User: The target is a bacterial DUF1499 domain-containing protein, paired with a 67-residue minibinder.

Target sequence: MSPPIRTRNASIRSSATIACAIALAACAGPVPTDLGVRDSRLAPCPASPNCVASDADDTEHAIAPLVFDGNADDAWRAAREATAALPRTQIVDEAPGYLRAESRSALFGFVDDLELQLRTDEGTIAVRSASRVGYSDLGVNRGRVEALRSLFGHGLE

Starting binder: MSEELKRKAYELMKEIEILAEKYGIKEVRKYNEEFRRLLEEGKLNVLIEMLEDLKKEIEKKIKKKKR

Here is the predicted structure of the unmutated complex.
């Protein structure tokens, strides 16, 4: 597991540095276990409103997928580039037709997970954006997907 | 008890973060470690009180900048 602090080698001193590193994890939250593609879909949103998903049917969680009508490889490349261009967002997992990125808030280090899944037969890229901790996100996940949509559209032009 | 308070604390932190980023208010960073520690230790009533006070200070600064 993580090594205990009591390893006996004194760091030079002190201390505040180690506490800072440990404290950052509290707002990030653990990596959810249900990320990824299951049964050809992204995970459903939980009951809390801090999730939007293009696979959701209810108004609170639903959001439009990314839509394209041209080459799927070009669309996927544009979506990947759009994801990497979002503020404080890093792609951390990729597979054919799937990616997950972590968007980290600037001050407290809250992490939201953004997932994209290519659906070539539908001409869409499914999206899911969800916070790891908390209940309300004050519209942040929906805003992120709309920013992604705008960047994606420009990348196809 | 603690889940409701935790939700309130997270919501206040997210509100503060949105306001501070939108209006370029950086002083929140000096409290980051104390807030995170209070959250980890479960001292949620203390944390919420401090967050509410900070939110009010941020809101006052925003009003002054709008003039």
């Amino acid at each position: 597991m993580s090594p205990p602090i009591r390893t006996r080698n004194a760091s030079i001193r002190s201390s505040a540095t180690i506490a800072c590193a440990i404290a950052l994890a509290a707002c990030a939250g653990p990596v959810p276990t249900d990320l990824g593609v299951r049964d050809s879909r992204l995970a459903p949103c939980p009951a809390s409103p801090n999730c939007v998903a293009s696979d959701a049917d209810d108004t609170e969680h639903a959001i439009a997928p990314l839509v394209f009508d041209g080459n799927a490889d070009d669309a996927w490349r544009a979506a990947r580039e759009a994801t990497a261009a979002l503020p404080r967002t890093q792609i951390v997992d990729e597979a054919p037709g799937y990616l997950r990125a972590e968007s980290r808030s600037a001050l407290f280090g809250f992490v939201d997970d953004l997932e994209l899944q290519l659906r070539t037969d539908e001409g869409t890229i499914a999206v899911r954006s969800a916070s790891r901790v908390g209940y309300s996100d004050l519209g942040v996940n929906r805003g992120r997907v709309e920013a992604l949509r705008s960047l994606f559209g420009h990348g196809l032009e | 008890m603690s889940e409701e308070l935790k939700r309130k604390a997270y919501e206040l932190m997210k509100e503060i973060e949105i306001l501070a980023e939108k209006y370029g208010i950086k002083e929140v960073r000096k409290y980051n470690e104390e807030f995170r520690r209070l959250l980890e230790e479960g001292k949620l009533n203390v944390l919420i009180e401090m967050l509410e006070d900070l939110k009010k200070e941020i809101e006052k600064k925003i009003k002054k900048k709008k003039r």

What is the site like?

Advisor: Binder helices 1 and 2 meet a hydrophobic target patch around Leu107, Phe108 and Phe110, flanked by a helix bearing Ala23 and a loop spanning Val133 to Leu138. Every structure and outcome here is computed, not measured in an experiment. Each round tests swaps on the best binder so far, the incumbent.

User: Do Asn32Arg and Arg36Leu together weaken or strengthen the binder's grip?

Advisor: They greatly strengthen the predicted grip, and both carry forward. On helix 2, Arg32 keeps asparagine's hydrogen bond to the target's Leu107 backbone and adds packing against that residue. Leu36 gives up its predecessor's bond to that backbone but still rests against target Ala23, Leu24 and Phe108, a greasy surface that plausibly suits leucine. Binder Glu11 also gains hydrogen bonds to target Ser136. Neither swap can be credited alone.

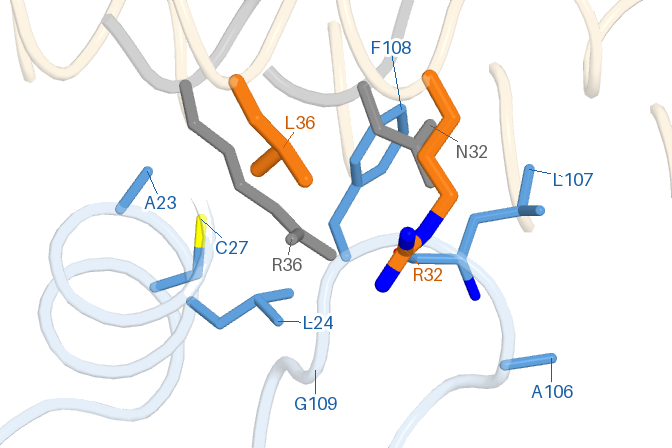
Arg36Leu and Asn32Arg near target Ala23, Leu24, Leu107 and Phe108, with old side chains gray, new ones orange and target residues blue. Only one of the repeated predictions is pictured each time, with dashes for its possible hydrogen bonds; the text counts only contacts that most of the models share.

User: Is Glu17Asp favourable or unfavourable for binding?

Advisor: Favourable in the prediction, so it joins the incumbent. On helix 1, either acid hydrogen-bonds to target Ser105 and the backbone of Ala106, Leu107 and Phe108. Those unchanged contacts don't explain the gain, though the shorter side chain may sacrifice less freedom in holding them.

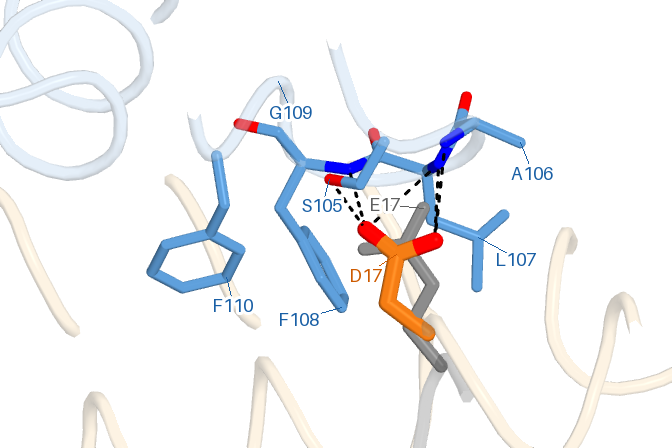
Glu17Asp beside the target stretch from Ser105 to Phe110.

User: Quick check on Tyr10Gln with Ile18Phe: gain, loss, or wash?

Advisor: A predicted loss, so the incumbent stays. On helix 1, Gln10 keeps target Phe110 and Val133 but stops packing against Ala26. Phe18 loses target Asp137, and neighbouring binder Leu19 leaves target Leu138. The ring may fit poorly, but this round cannot separate the swaps.

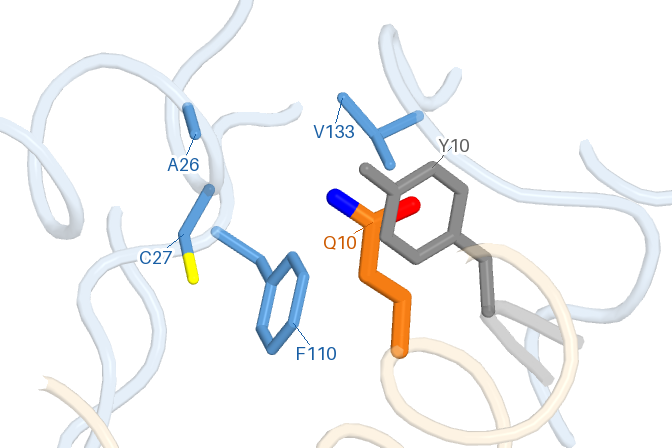
Tyr10Gln with target Ala26, Cys27, Phe110 and Val133.

User: Can Arg32Lys with Phe35Arg be regarded as beneficial?

Advisor: No, the pair is predicted to be highly detrimental. Lys32 retains the bond to the target's Leu107 backbone but loses Phe108, which Arg35 only grazes. Stripping cover from that aromatic ring and placing a charge nearby is a likely cause.

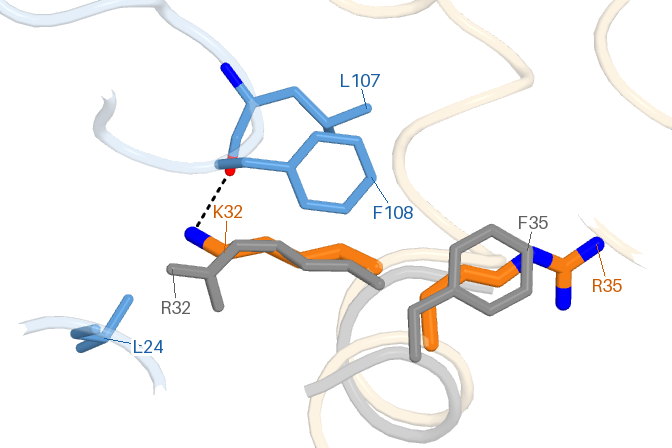
Arg32Lys and Phe35Arg near target Leu24, Leu107 and Phe108.

User: What do Arg7Ile and Glu21Asp do to affinity?

Advisor: Nothing meaningful; predicted affinity holds steady, and neither is kept. Binder position 7 has no lasting target contact either way. Asp21 preserves the salt bridge to target Arg88 and adds contact with Ala106, so the shorter acid appears sufficient.

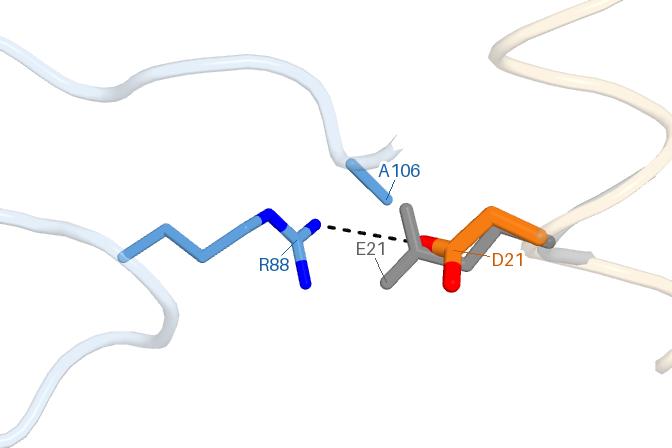
Glu21Asp with target Arg88 and Ala106.

User: Do Tyr10Gln and Glu11Asp weaken or strengthen the grip?

Advisor: Neither; the modelled grip is essentially unchanged, and the incumbent stands. Gln10 trades packing against target Ala26 for a bond to its backbone. Asp11 still bonds to the target's Tyr135 backbone, although it and binder Lys14 let go of target Ser136.

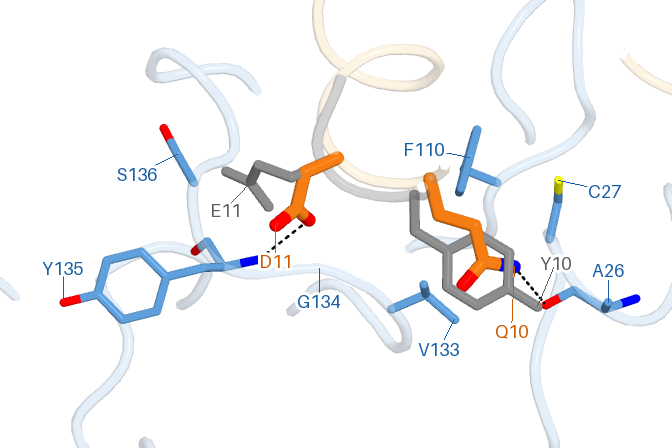
Tyr10Gln and Glu11Asp near target Ala26, Phe110, Tyr135 and Ser136.

User: State whether Ile18Val with Arg32Leu is favourable or unfavourable.

Advisor: Unfavourable, as computed. Leu32 lies against target Leu107 and Phe108, but its side chain cannot donate arginine's hydrogen bond. The smaller Val18 no longer reaches target Asp137. Either loss could contribute.

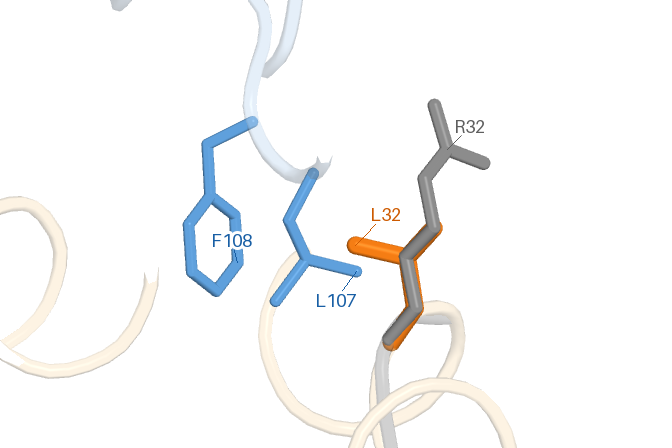
Arg32Leu near target Leu107 and Phe108, with the old binder laid onto the new pose.

User: Arg29Asp: gain, loss, or wash?

Advisor: A predicted wash, and it isn't adopted. Arg29 on helix 2 leans against target Leu107, whereas aspartate hardly reaches it. Tolerance of a charge reversal suggests this contact contributes little.

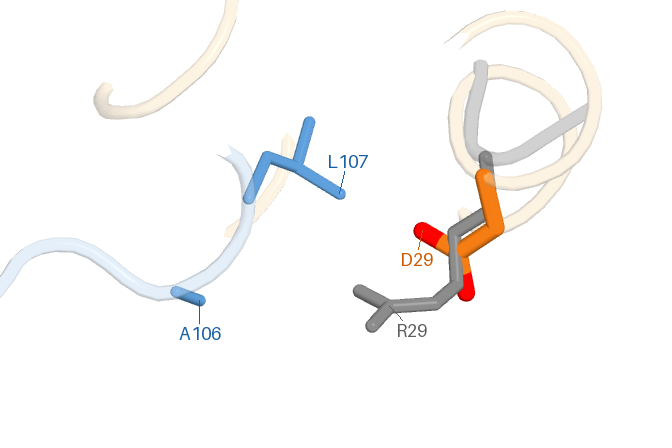
Arg29Asp beside target Ala106 and Leu107.

User: Is Ile18Leu beneficial for engaging the target?

Advisor: No, it is inconsequential in the prediction, so Ile18 stays. Both isomers touch target Asp137, Leu138 and Val140, a surface that seems to accept either branching pattern at this size.

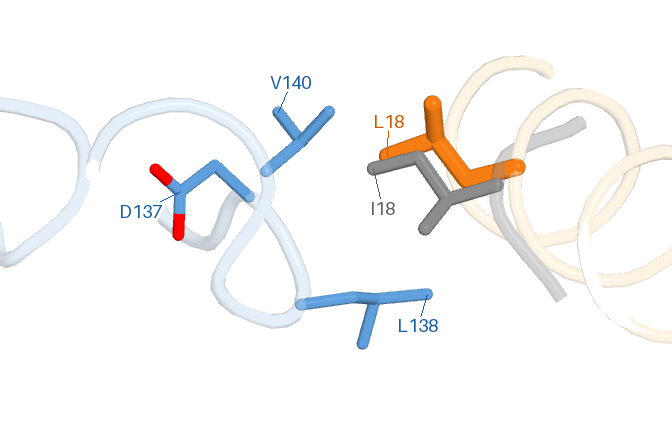
Ile18Leu with target Asp137, Leu138 and Val140.

User: What do Tyr10Phe and Arg32Tyr do to affinity?

Advisor: They lower predicted affinity. Phe10 exchanges target Val133 for Cys27. Tyr32 keeps the packing against target Leu107 and Phe108 but lacks the backbone bond. That echoes Arg32Leu, hinting that packing alone is insufficient here, though both came with a second swap.

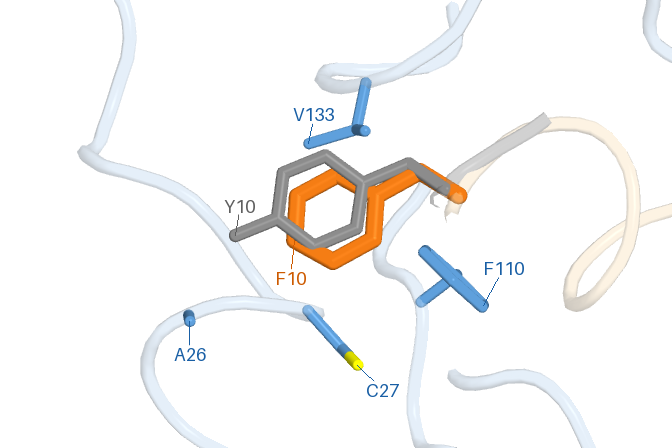
Tyr10Phe among target Ala26, Cys27, Phe110 and Val133.

User: Does Lys6Arg weaken or strengthen the grip?

Advisor: Neither; the expected grip is about the same, and Lys6 remains. This helix 1 position keeps its positive charge and makes no persistent target contact with either side chain.

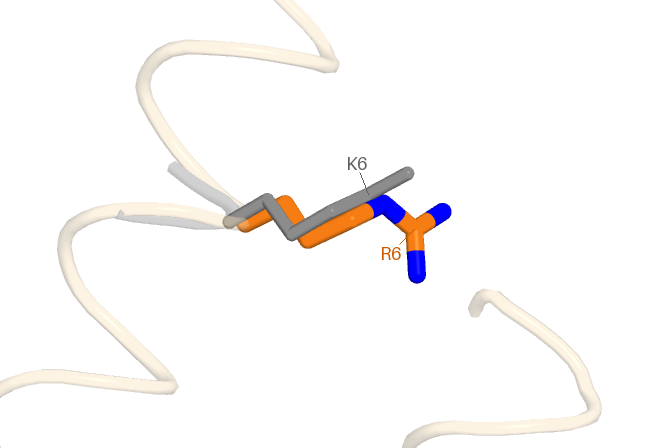
Lys6Arg, with no target residue close enough to draw.

User: Are Arg29Gln and Arg32Glu together favourable or unfavourable?

Advisor: Unfavourable for predicted binding. Gln29 still touches target Leu107, while Glu32 loses both the Leu107 backbone bond and contact with Phe108. Since position 29 tolerates aspartate, suspicion falls on Glu32, whose carboxylate cannot donate a hydrogen bond.

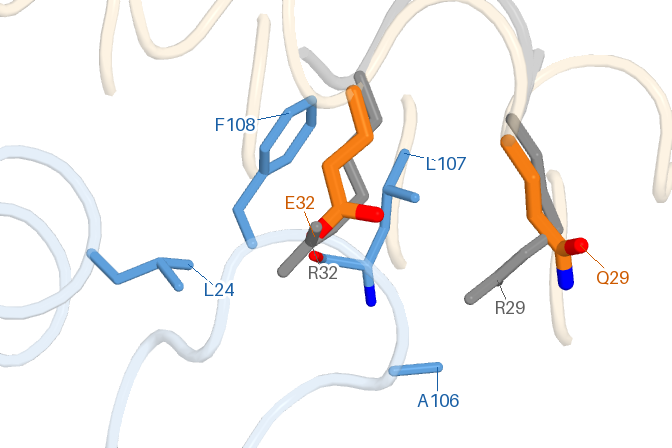
Arg32Glu and Arg29Gln near target Leu24, Ala106, Leu107 and Phe108.

User: Glu11Ser plus Glu40Val: gain, loss, or wash?

Advisor: A computed loss. Ser11 forfeits the hydrogen bonds to target Tyr135 and Ser136. Binder Lys14 also releases that loop's backbone and forms a salt bridge with target Asp112. On helix 2, Val40 keeps target Ala19 and Ile22 and adds Ala23, so the loosened loop is the likelier explanation.

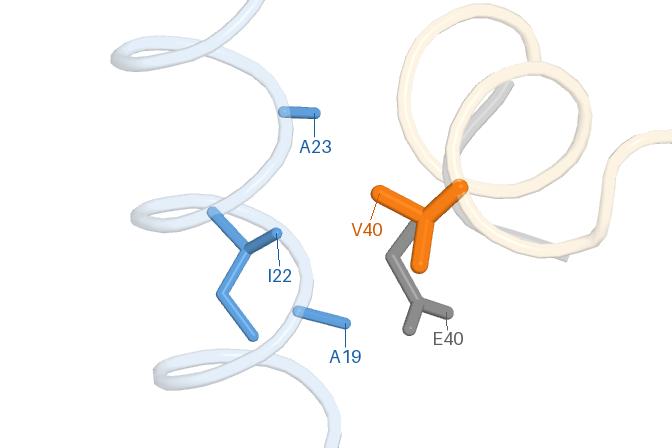
Glu40Val beside target Ala19, Ile22 and Ala23.

User: Can Tyr10Val with Met13Trp be considered beneficial?

Advisor: No, it is strongly detrimental as modelled. Val10 loses target Ala26 and Phe110. On helix 1, Trp13 keeps methionine's contacts with target Phe108 and Phe110 and adds Cys27, but binder Asp17 loses its bond to the target's Ala106 backbone. The bulky indole may disturb the fit, although Val10 could share the blame.

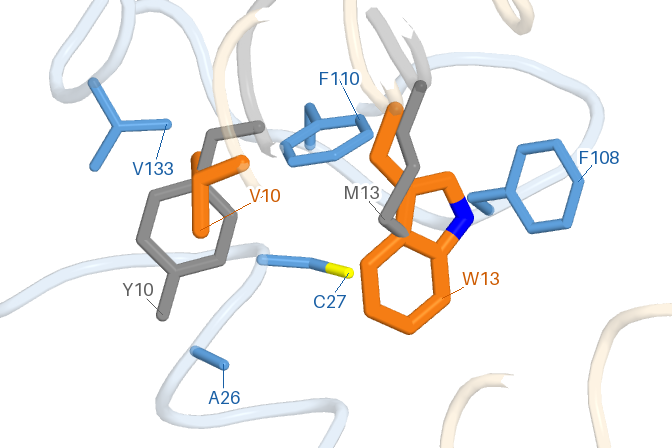
Tyr10Val and Met13Trp with target Ala26, Cys27, Phe108, Phe110 and Val133.

User: What does Met13Arg do to affinity?

Advisor: It sharply lowers predicted affinity. Methionine nestles against target Phe108 and Phe110, but with arginine the binder has no reliable placement, so its new contacts are unknown. Burying a charge against those rings is probably costly.

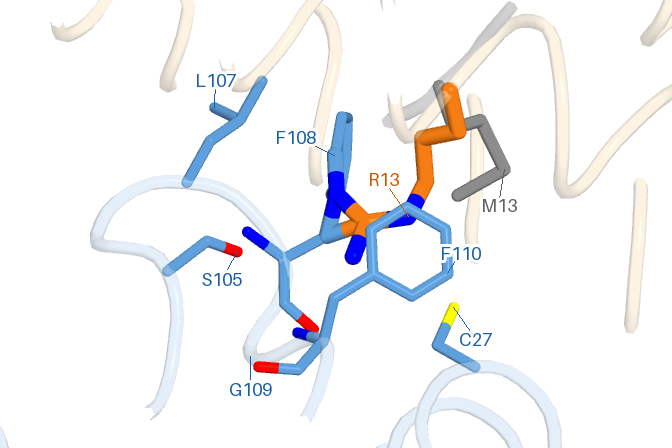
Met13Arg with target Cys27, Leu107, Phe108 and Phe110.

User: Do Lys14Tyr and Arg32Glu weaken or strengthen the grip?

Advisor: They weaken the modelled grip. Tyr14 replaces lysine's backbone bonds to target Val133 and Ser136 with bonds to Asp112 and Ser131. Glu32 again loses target Phe108 and the Leu107 backbone bond. It appears in an earlier losing pair too, so the effect of Tyr14 itself is unclear.

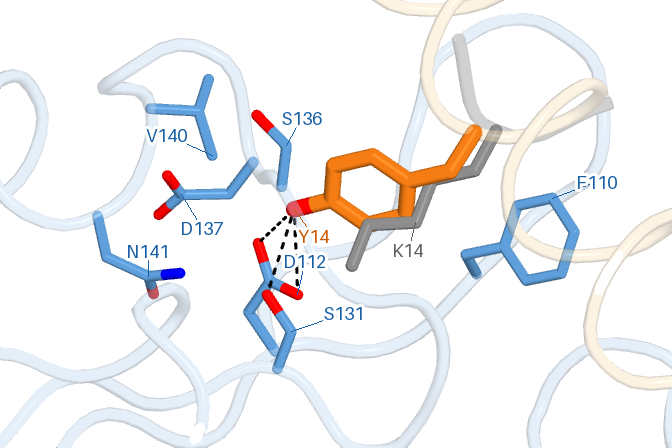
Lys14Tyr near target Phe110, Asp112, Ser131 and Ser136.

User: State whether Tyr10Gln alone is favourable or unfavourable.

Advisor: Neither; it looks neutral in the prediction, and Tyr10 stays. Glutamine maintains contact with target Phe110 and Val133 and bonds to the Ala26 backbone instead of packing there. This points to Ile18Phe as the likely liability in their shared round.

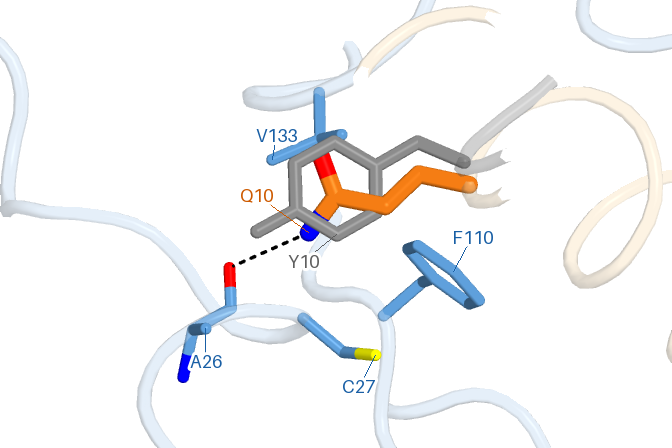
Tyr10Gln beside target Ala26, Cys27, Phe110 and Val133.

User: Glu11His with Arg32Pro: gain, loss, or wash?

Advisor: A large predicted loss. His11 touches target Leu138 but drops the bonds to Tyr135 and Ser136. Pro32 merely brushes target Leu107 and Phe108, without the backbone bond. Proline may also distort helix 2, though the two swaps' effects aren't separated.

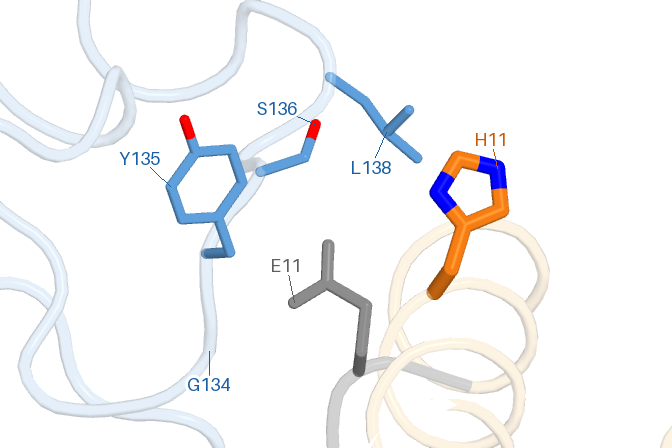
Glu11His near target Gly134, Tyr135, Ser136 and Leu138.

User: Which design comes out best?

Advisor: The incumbent carrying Glu17Asp, Asn32Arg and Arg36Leu. It is predicted to bind far better than the start, with a confidently modelled interface.

Final binder: MSEELKRKAYELMKEIDILAEKYGIKEVRKYREEFLRLLEEGKLNVLIEMLEDLKKEIEKKIKKKKR

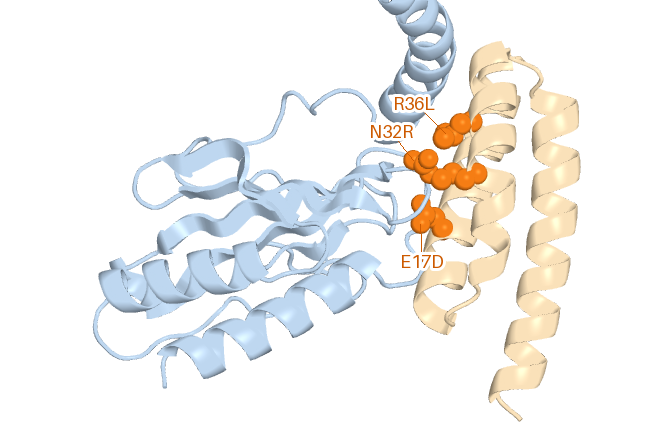
The whole final complex, target pale blue and binder pale orange, with Glu17Asp, Asn32Arg and Arg36Leu as orange spheres.

User: What does this target want from a binder?

Advisor: The predictions favour hydrophobic cover over target Phe108 and Phe110, bordered by hydrogen bonds to the target's backbone. Binder Met13, Phe35 and Leu36 supply the cover. Asp17 holds the target's Ser105 to Phe108 stretch and outperforms glutamate, the only gain traced to a single swap. Binder Arg32 combines packing with a backbone bond, and every round replacing it fares worse, though always alongside another swap.

Along the target's Val133 to Leu138 loop, the predictions favour isoleucine or leucine at binder position 18 and appear to favour an acid at 11, with Lys14 adding backbone bonds. Binder positions 6, 7 and 29 tolerate the changes seen in the neutral rounds, as do glutamine at 10 and aspartate at 21.

The clearest thing to avoid is arginine at binder position 13. Paired swaps also caution against tryptophan there, arginine at 35, phenylalanine at 18, and proline or other side chains at 32 that give up the backbone bond.